The starting design is a nanobody against the bacterial ribosomal processing cysteine protease Prp. Every structure here is a model, and every effect on binding is predicted from those models rather than measured.

Target sequence: MIRVNVFKDSDGNCRGIQLKGHAGYDDYGRDIICASVSALALNMANSVEQFTDDGFDGSVEEESGAFEFSFTGNISAESKLLMDSLILGLRNIAETYGEQYIKIRFEEV

Starting nanobody: QLQLVESGGGLVQAGGSMRLSCAASRNIGLYIMGWHRQAPGKQRELVAKIFDSSTDYADSVKGRFTISRDNTKNTVYLQMNSLKVEDTAVYYCAAVMIFGDYYYWGQGTQVTVSS

This is the structural model for those sequences.
Amino acid sequence: MIRVNVFKDSDGNCRGIQLKGHAGYDDYGRDIICASVSALALNMANSVEQFTDDGFDGSVEEESGAFEFSFTGNISAESKLLMDSLILGLRNIAETYGEQYIKIRFEEV
Amino acid sequence: QLQLVESGGGLVQAGGSMRLSCAASRNIGLYIMGWHRQAPGKQRELVAKIFDSSTDYADSVKGRFTISRDNTKNTVYLQMNSLKVEDTAVYYCAAVMIFGDYYYWGQGTQVTVSS
């Protein structure tokens, strides 16, 4: 199971996201759920870096498949859209395959 | 925009050691960090790279050079041991975000190995 934690501020804006674990849909290296989730998350981070001036911290741990990303300051409209797009894609994966493979939680920070 | 500043270069005798540092202007946790070098009249070549706990080295430096990083200081190091005259080059710190294709470069630091 991939556990997704989305961290919202008091205004409801997504300030950060954590992914941990593996879907267990197929063998490691063939798992289309793990590959899809990784592609969406890393594309979001690359897009924030390339298309905005927003500050962020983040990390990847390849062995565990962990991904962390958080904004360290102002969140531009472009970054809000990029994060909303990521969350949309993750929800669609979860709806298609089921909560035994990927589960999304929202937390206030 | 990520900025990279190298330090620690200079003159060293063959067989000696030197440590290069690269300070980054922001958190480097999503970046593949690396060292490249360019000798006079030669193309720039990868020396070493690091991402998370994974490291990779050019064959010519394996066993002599060690790349490391300190995420709390946003700094990457290159420990160079058993230096040879052929290691003489300008050494550049480089960064690219994982899955990205845009490289950030430092201004370079000269390493000169004398016999």

Numbering runs sequentially along each chain, without an antibody scheme. CDR1 lies along a target strand, with its L30 against target F56, G58, S59 and F67. CDR2 meets target V60 and E62. CDR3 covers a helix, placing its M97 against target A45, N46, E49 and nearby F56. Binder Y31 and Y104 both hydrogen-bond to target E49.

## Design 1

Problem: Binder I98 hydrogen-bonds through its backbone to target N46, while Y102 has no steady partner. What does I98L/Y102R do?

Solution: Predicted binding is improved, and this becomes the parent. L98 keeps the bond and adds packing against target L42, perhaps because leucine branches farther out; R102 only grazes target E49. Binder G29 and S54 gain hydrogen bonds, while N27 and G100 lose theirs.

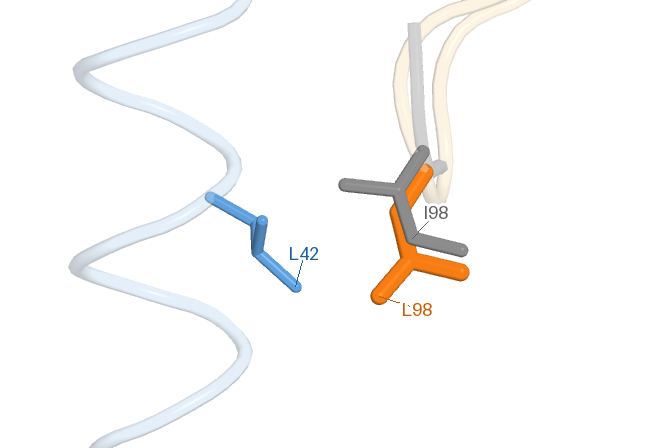
I98L beside target L42, with the old side chain gray, the new one orange and the target blue. Each close-up shows one of several predicted models, with close polar atoms joined by dashes; only those that persist from model to model count as bonds in the text.

## Design 2

Problem: In CDR1, R26 rests on target F56, and G29 shares a backbone hydrogen bond with target V60. How does R26I/G29D fare?

Solution: Predicted binding is greatly reduced, and no reliable pose emerges. Aspartate may crowd the backbone pairing and bring unwelcome charge to an acidic surface.

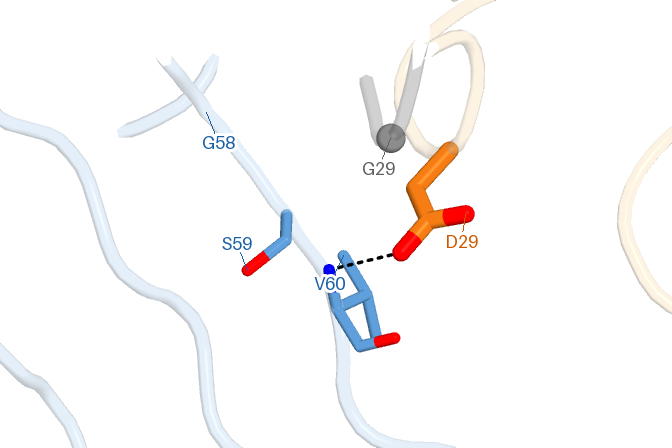
G29D near target G58, S59 and V60.

## Design 3

Problem: G29W/S54H changes the glycine paired with target V60 and the CDR2 serine bonded to target E62. What follows?

Solution: The pair is computed to be strongly unfavorable. The nanobody cannot be placed with confidence, possibly because rings do not fit where small residues approached closely.

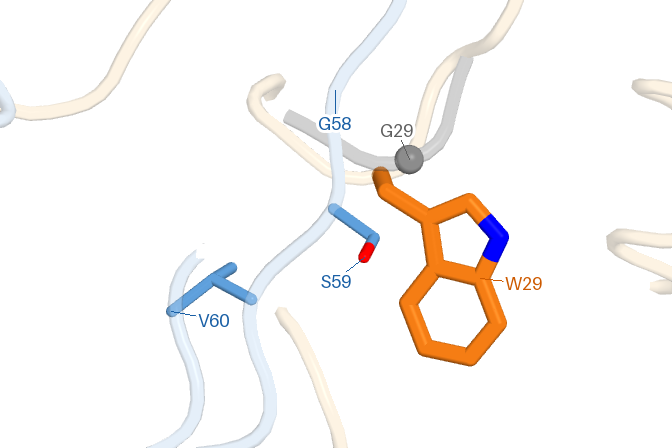
G29W beside target G58, S59 and V60.

## Design 4

Problem: Binder R26 touches target F56, and D52 bonds to the backbone of target E62 despite their shared negative charge. What comes of R26H/D52M?

Solution: Predicted binding is sharply reduced, with no dependable pose. Methionine removes the like charge but cannot replace aspartate's hydrogen bond; losing the arginine may matter as well.

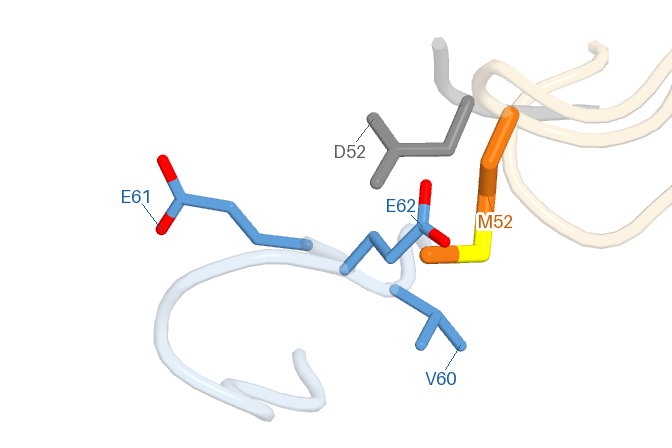
D52M near target V60, E61 and E62.

## Design 5

Problem: Binder G29 pairs with target V60, and G100 in CDR3 brushes target N46. What happens with G29R/G100L?

Solution: Predicted binding is greatly reduced. R29 meets target S59 but loses the backbone bond, and L100 packs against target N46 and E49. Despite gains elsewhere, binder L30 leaves target F67 and binder L98 leaves target L42, suggesting that the added bulk unseats both loops.

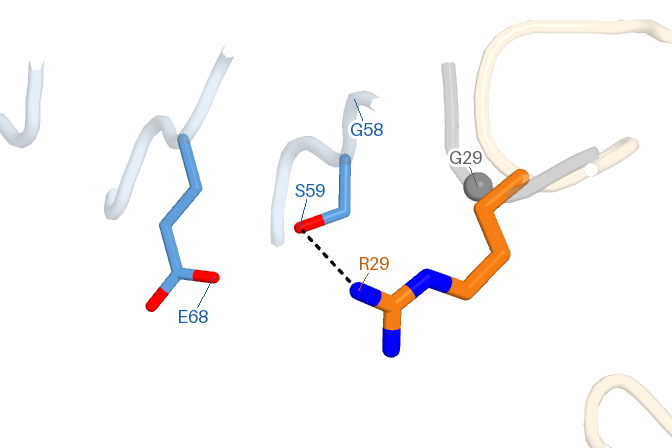
G29R with target G58, S59 and E68.

## Design 6

Problem: R26W/G100A replaces the arginine on target F56 and the glycine grazing target N46. What is the effect?

Solution: It is computed to be highly unfavorable. W26 finds no steady partner, and A100 still only grazes target N46. Binder G29 and S54 lose their hydrogen bonds and L98 its packing, so the disturbance appears to reach all three loops.

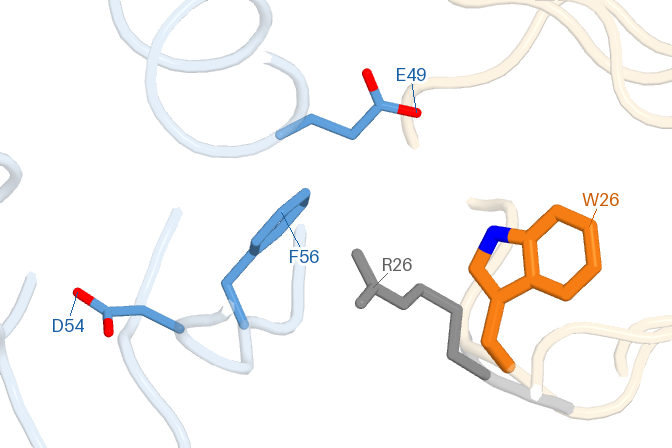
R26W near target E49, D54 and F56.

## Design 7

Problem: Binder G100 and D101 lightly touch target N46 and Q50, respectively. How does G100H/D101N compare with the parent?

Solution: Predicted binding is reduced. H100 lies against target N46 and hydrogen-bonds to Q50, while N101 has no lasting contact. These contacts do not explain the decline.

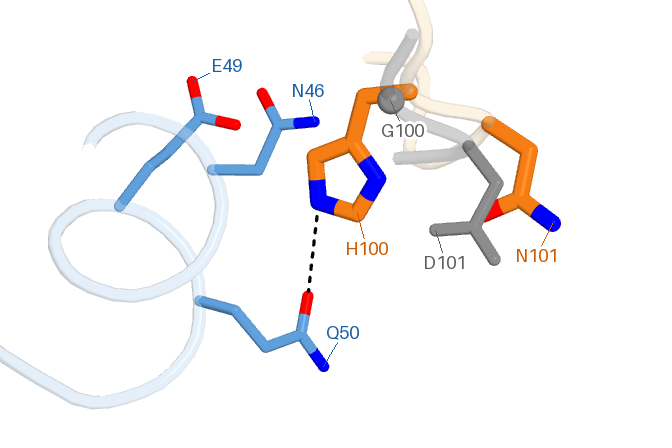
G100H/D101N beside target N46, E49 and Q50.

## Design 8

Problem: Binder G29 and D52 bond to the target backbone at V60 and E62. What does G29F/D52V bring?

Solution: Predicted binding is much reduced, and the pose is uncertain. Phenylalanine may obstruct the approach to the strand, and valine's side chain cannot hydrogen-bond.

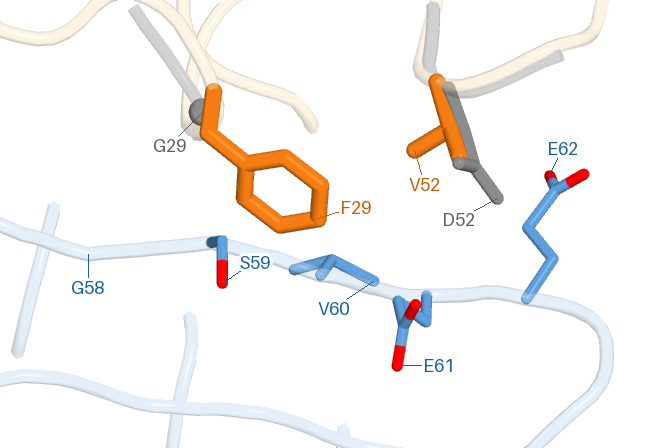
G29F/D52V laid onto the parent's pose, along target G58 through E62.

## Design 9

Problem: Binder R26 and L30 share target F56, and L30 also contacts target G58, S59 and F67. What about R26I/L30I?

Solution: The combination is computed to be strongly unfavorable and yields no trustworthy pose. Isoleucine keeps position 30 hydrophobic, so either its shape or the loss of R26 may be responsible.

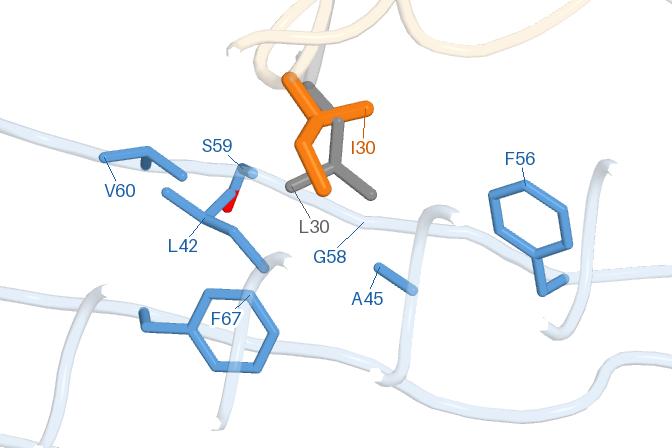
L30I among target residues including F56, G58, S59 and F67.

## Design 10

Problem: Binder F51 lies against target V60 and E62, while R102 skims target E49. How does F51M/R102T turn out?

Solution: Predicted binding is improved, and both replacements pass into the parent. M51 retains contact with target E62, and T102 hydrogen-bonds to target Q50. Binder L98 now reaches target V60, and binder N27 regains its bond to the backbone of target G58. Flexible methionine may make room while threonine secures the helix.

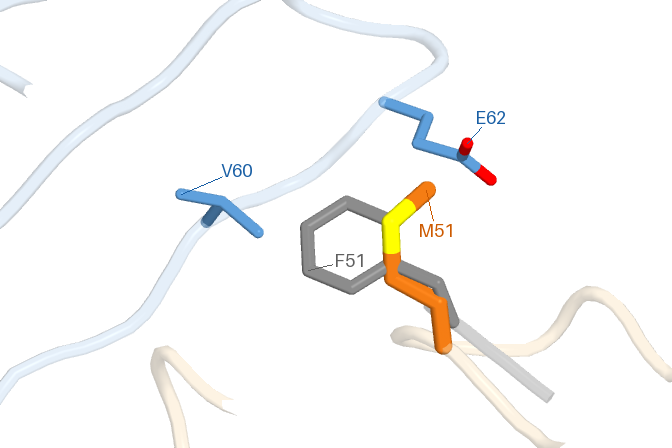
F51M beside target V60 and E62.

## Design 11

Problem: Binder L30 now sits on target G58, S59 and F67, and binder F99 on target L42. What results from L30V/F99W?

Solution: Predicted binding is greatly reduced. V30 reaches only target G58, W99 gains no new partner, and binder N27 and S54 lose hydrogen bonds. Valine is probably too short for this site.

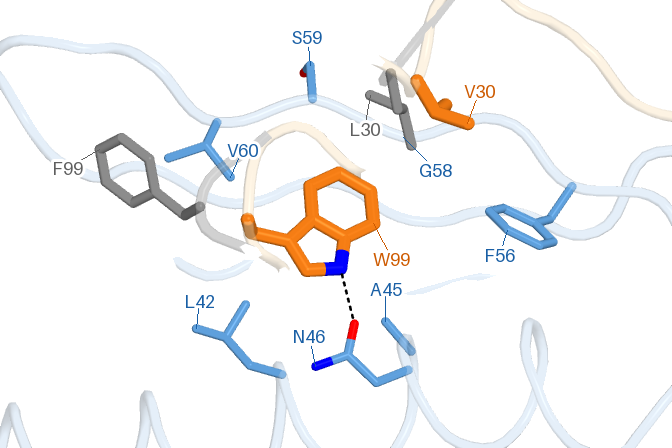
L30V/F99W near target L42, G58 and S59, with the parent laid onto the new pose.

## Design 12

Problem: Binder N27 touches target D57 and bonds to G58; binder L98 contacts target L42, N46 and V60. What does N27K/L98Y do?

Solution: It is computed to be unfavorable. K27 trades the hydrogen bond for a salt bridge with target D57. Y98 keeps leucine's partners, but binder M51 leaves target E62. The charge pairing may not repay those losses.

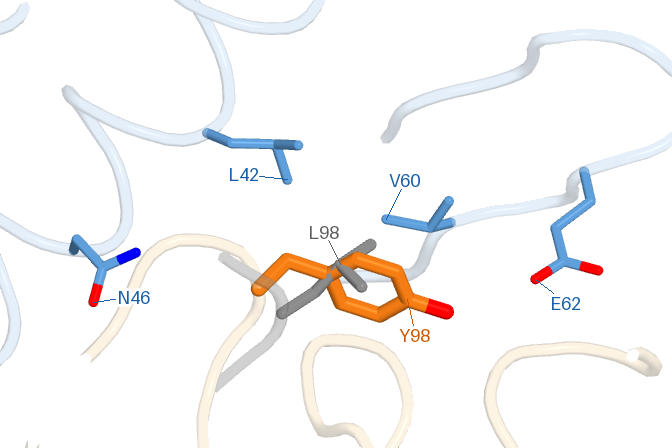
L98Y with target L42, N46, V60 and E62.

## Design 13

Problem: L30F/T55A alters the leucine on target G58, S59 and F67, plus a CDR2 threonine with no steady contact. What happens?

Solution: Predicted binding is sharply reduced. F30 touches more of the target, adding A45, F56, V60 and F69, yet binder N27 and S54 lose hydrogen bonds. The ring may push the loops out of alignment.

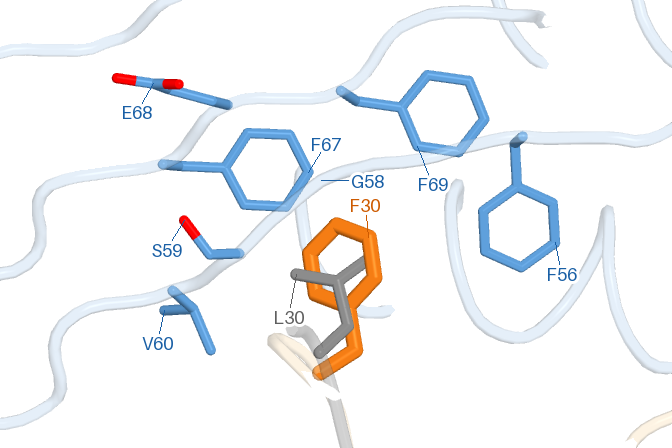
L30F among target residues including F56, V60, F67 and F69.

## Design 14

Problem: With binder R26 on target F56 and binder D52 bonded to target E62, how does R26Y/D52T fare?

Solution: The pair is computed to be very unfavorable. No convincing pose remains, so contacts cannot show which replacement is responsible.

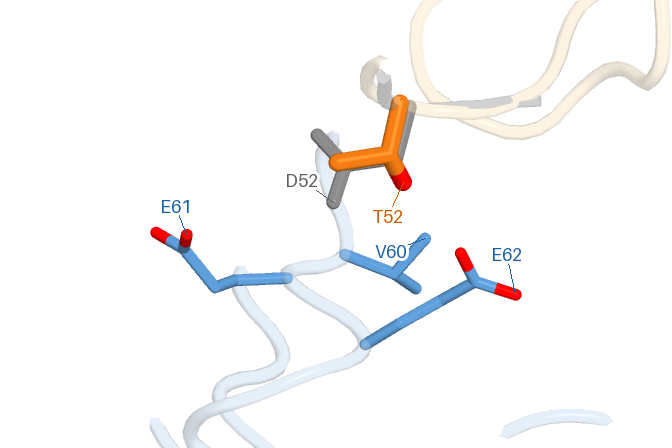
D52T laid onto the parent's pose, near target V60, E61 and E62.

## Design 15

Problem: Binder S53 has no steady partner, and F99 leans on target L42. What is the effect of S53T/F99G?

Solution: It is computed to be favorable and gives the new parent. T53 hydrogen-bonds to target E62 through both backbone and side chain, while G99 only brushes target L42 and N46. The added bonds may outweigh the lost ring, though glycine could also relax CDR3.

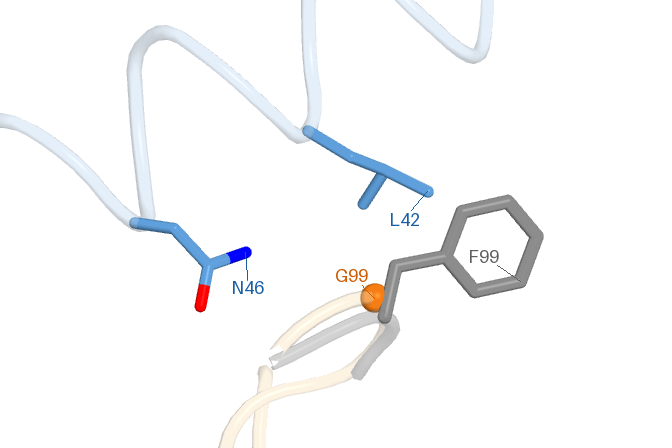
F99G beside target L42 and N46.

## Design 16

Problem: Binder L30 covers target G58, S59 and F67, and binder D52 bonds to target E62. What follows from L30G/D52E?

Solution: Predicted binding is greatly reduced, with no reliable placement. Glycine removes the packing side chain, while glutamate keeps the like charge and may be too long for the bond.

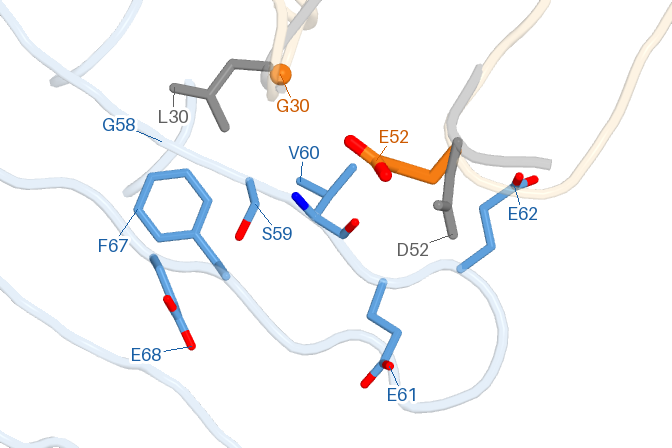
L30G/D52E laid onto the parent's pose, near target G58, S59, E62 and F67.

## Design 17

Problem: Binder S54 hydrogen-bonds to target E62, while Y104 rests on target E49 and bonds to Q50. What does S54F/Y104R change?

Solution: Predicted binding is much reduced. R104 forms a salt bridge with target E49 but drops the Q50 bond, and F54 merely lies against target E62. Binder Y31, M51 and D52 also lose packing. The bridge seems too little compensation.

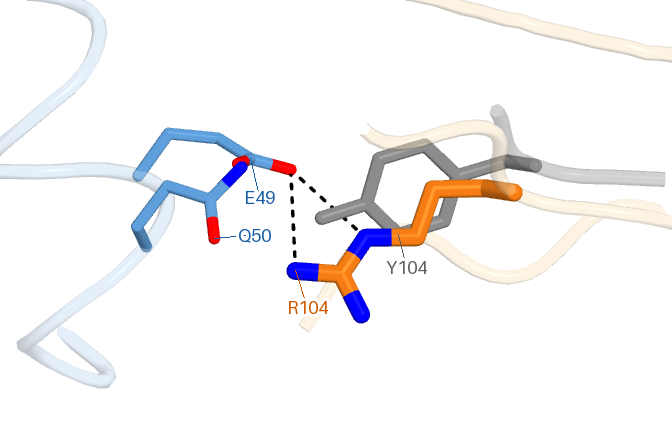
Y104R beside target E49 and Q50.

## Design 18

Problem: D52S/L98I replaces the aspartate beside target E62 and the leucine contacting target L42, N46 and V60. How does it compare?

Solution: Predicted binding is essentially unchanged, so the parent stays. S52 sheds the like charge and adds hydrogen bonds to target E62, while I98 keeps the same partners. The contacts leave the lack of gain unexplained.

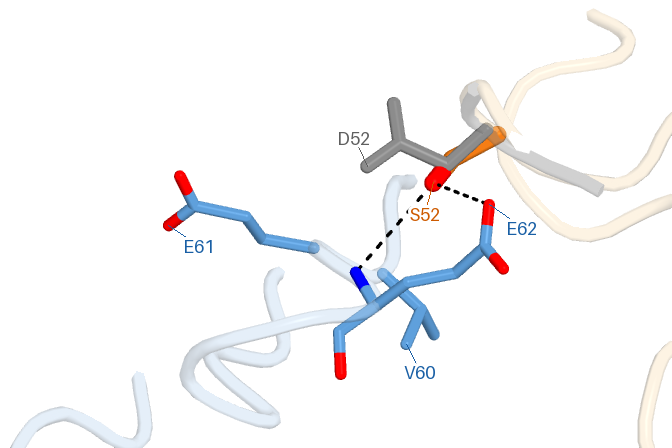
D52S near target V60, E61 and E62.

## Design 19

Problem: Binder D52 and S54 both hydrogen-bond to target E62. What comes of D52K/S54N?

Solution: Predicted binding is reduced. K52 lies against target V60 and E62 without forming a salt bridge, and N54 keeps only the backbone bond. The lost side-chain bonds probably matter more than the opposite charge.

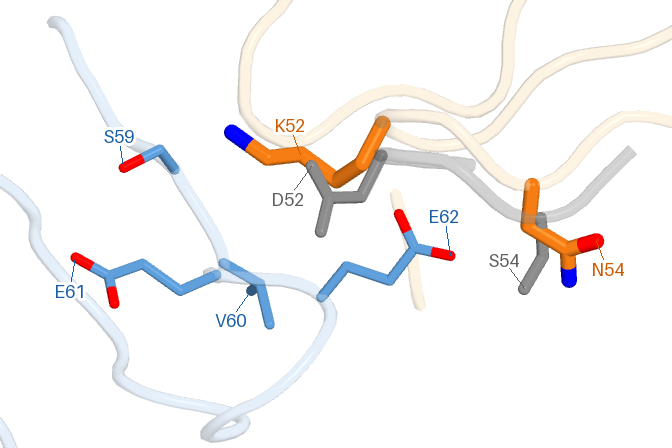
D52K/S54N along target S59 through E62.

## What the predictions favor

The best is design 15, which carries F51M/S53T/I98L/F99G/Y102T relative to the start and has greatly improved predicted binding.

Final nanobody: QLQLVESGGGLVQAGGSMRLSCAASRNIGLYIMGWHRQAPGKQRELVAKIMDTSTDYADSVKGRFTISRDNTKNTVYLQMNSLKVEDTAVYYCAAVMLGGDTYYWGQGTQVTVSS

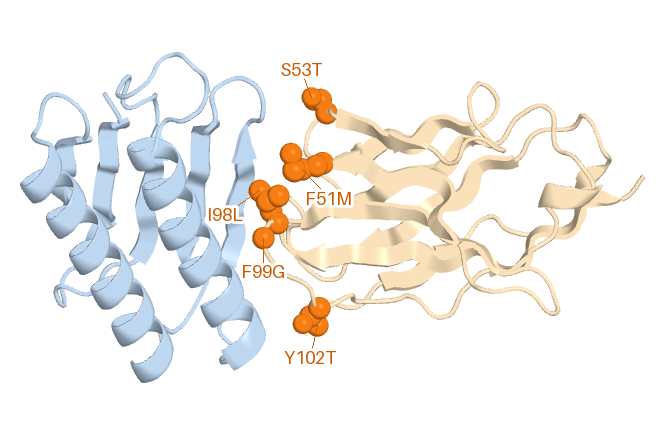
The final complex, with the target pale blue, the binder pale orange and side chains that differ from the start as orange spheres.

Replacements came in pairs, so preferences at single positions are inferences. Along the target strand from F56 to V60, the predictions favor keeping CDR1 intact: R26 for packing, N27 for hydrogen bonding, glycine at 29 for close approach and leucine at 30 for fit.

Around target E62, they favor small polar side chains in CDR2, with aspartate or serine at 52, T53 and S54, next to a flexible M51. On the target helix, they favor hydrophobic M97 and L98 in CDR3, followed by glycines at 99 and 100, with binder Y31, T102 and Y104 engaging target E49 and Q50.

The predictions argue against bulk at binder positions 29, 54 and 100, reshaping L30, and trading hydrogen bonds for salt bridges simply because the target surface is acidic.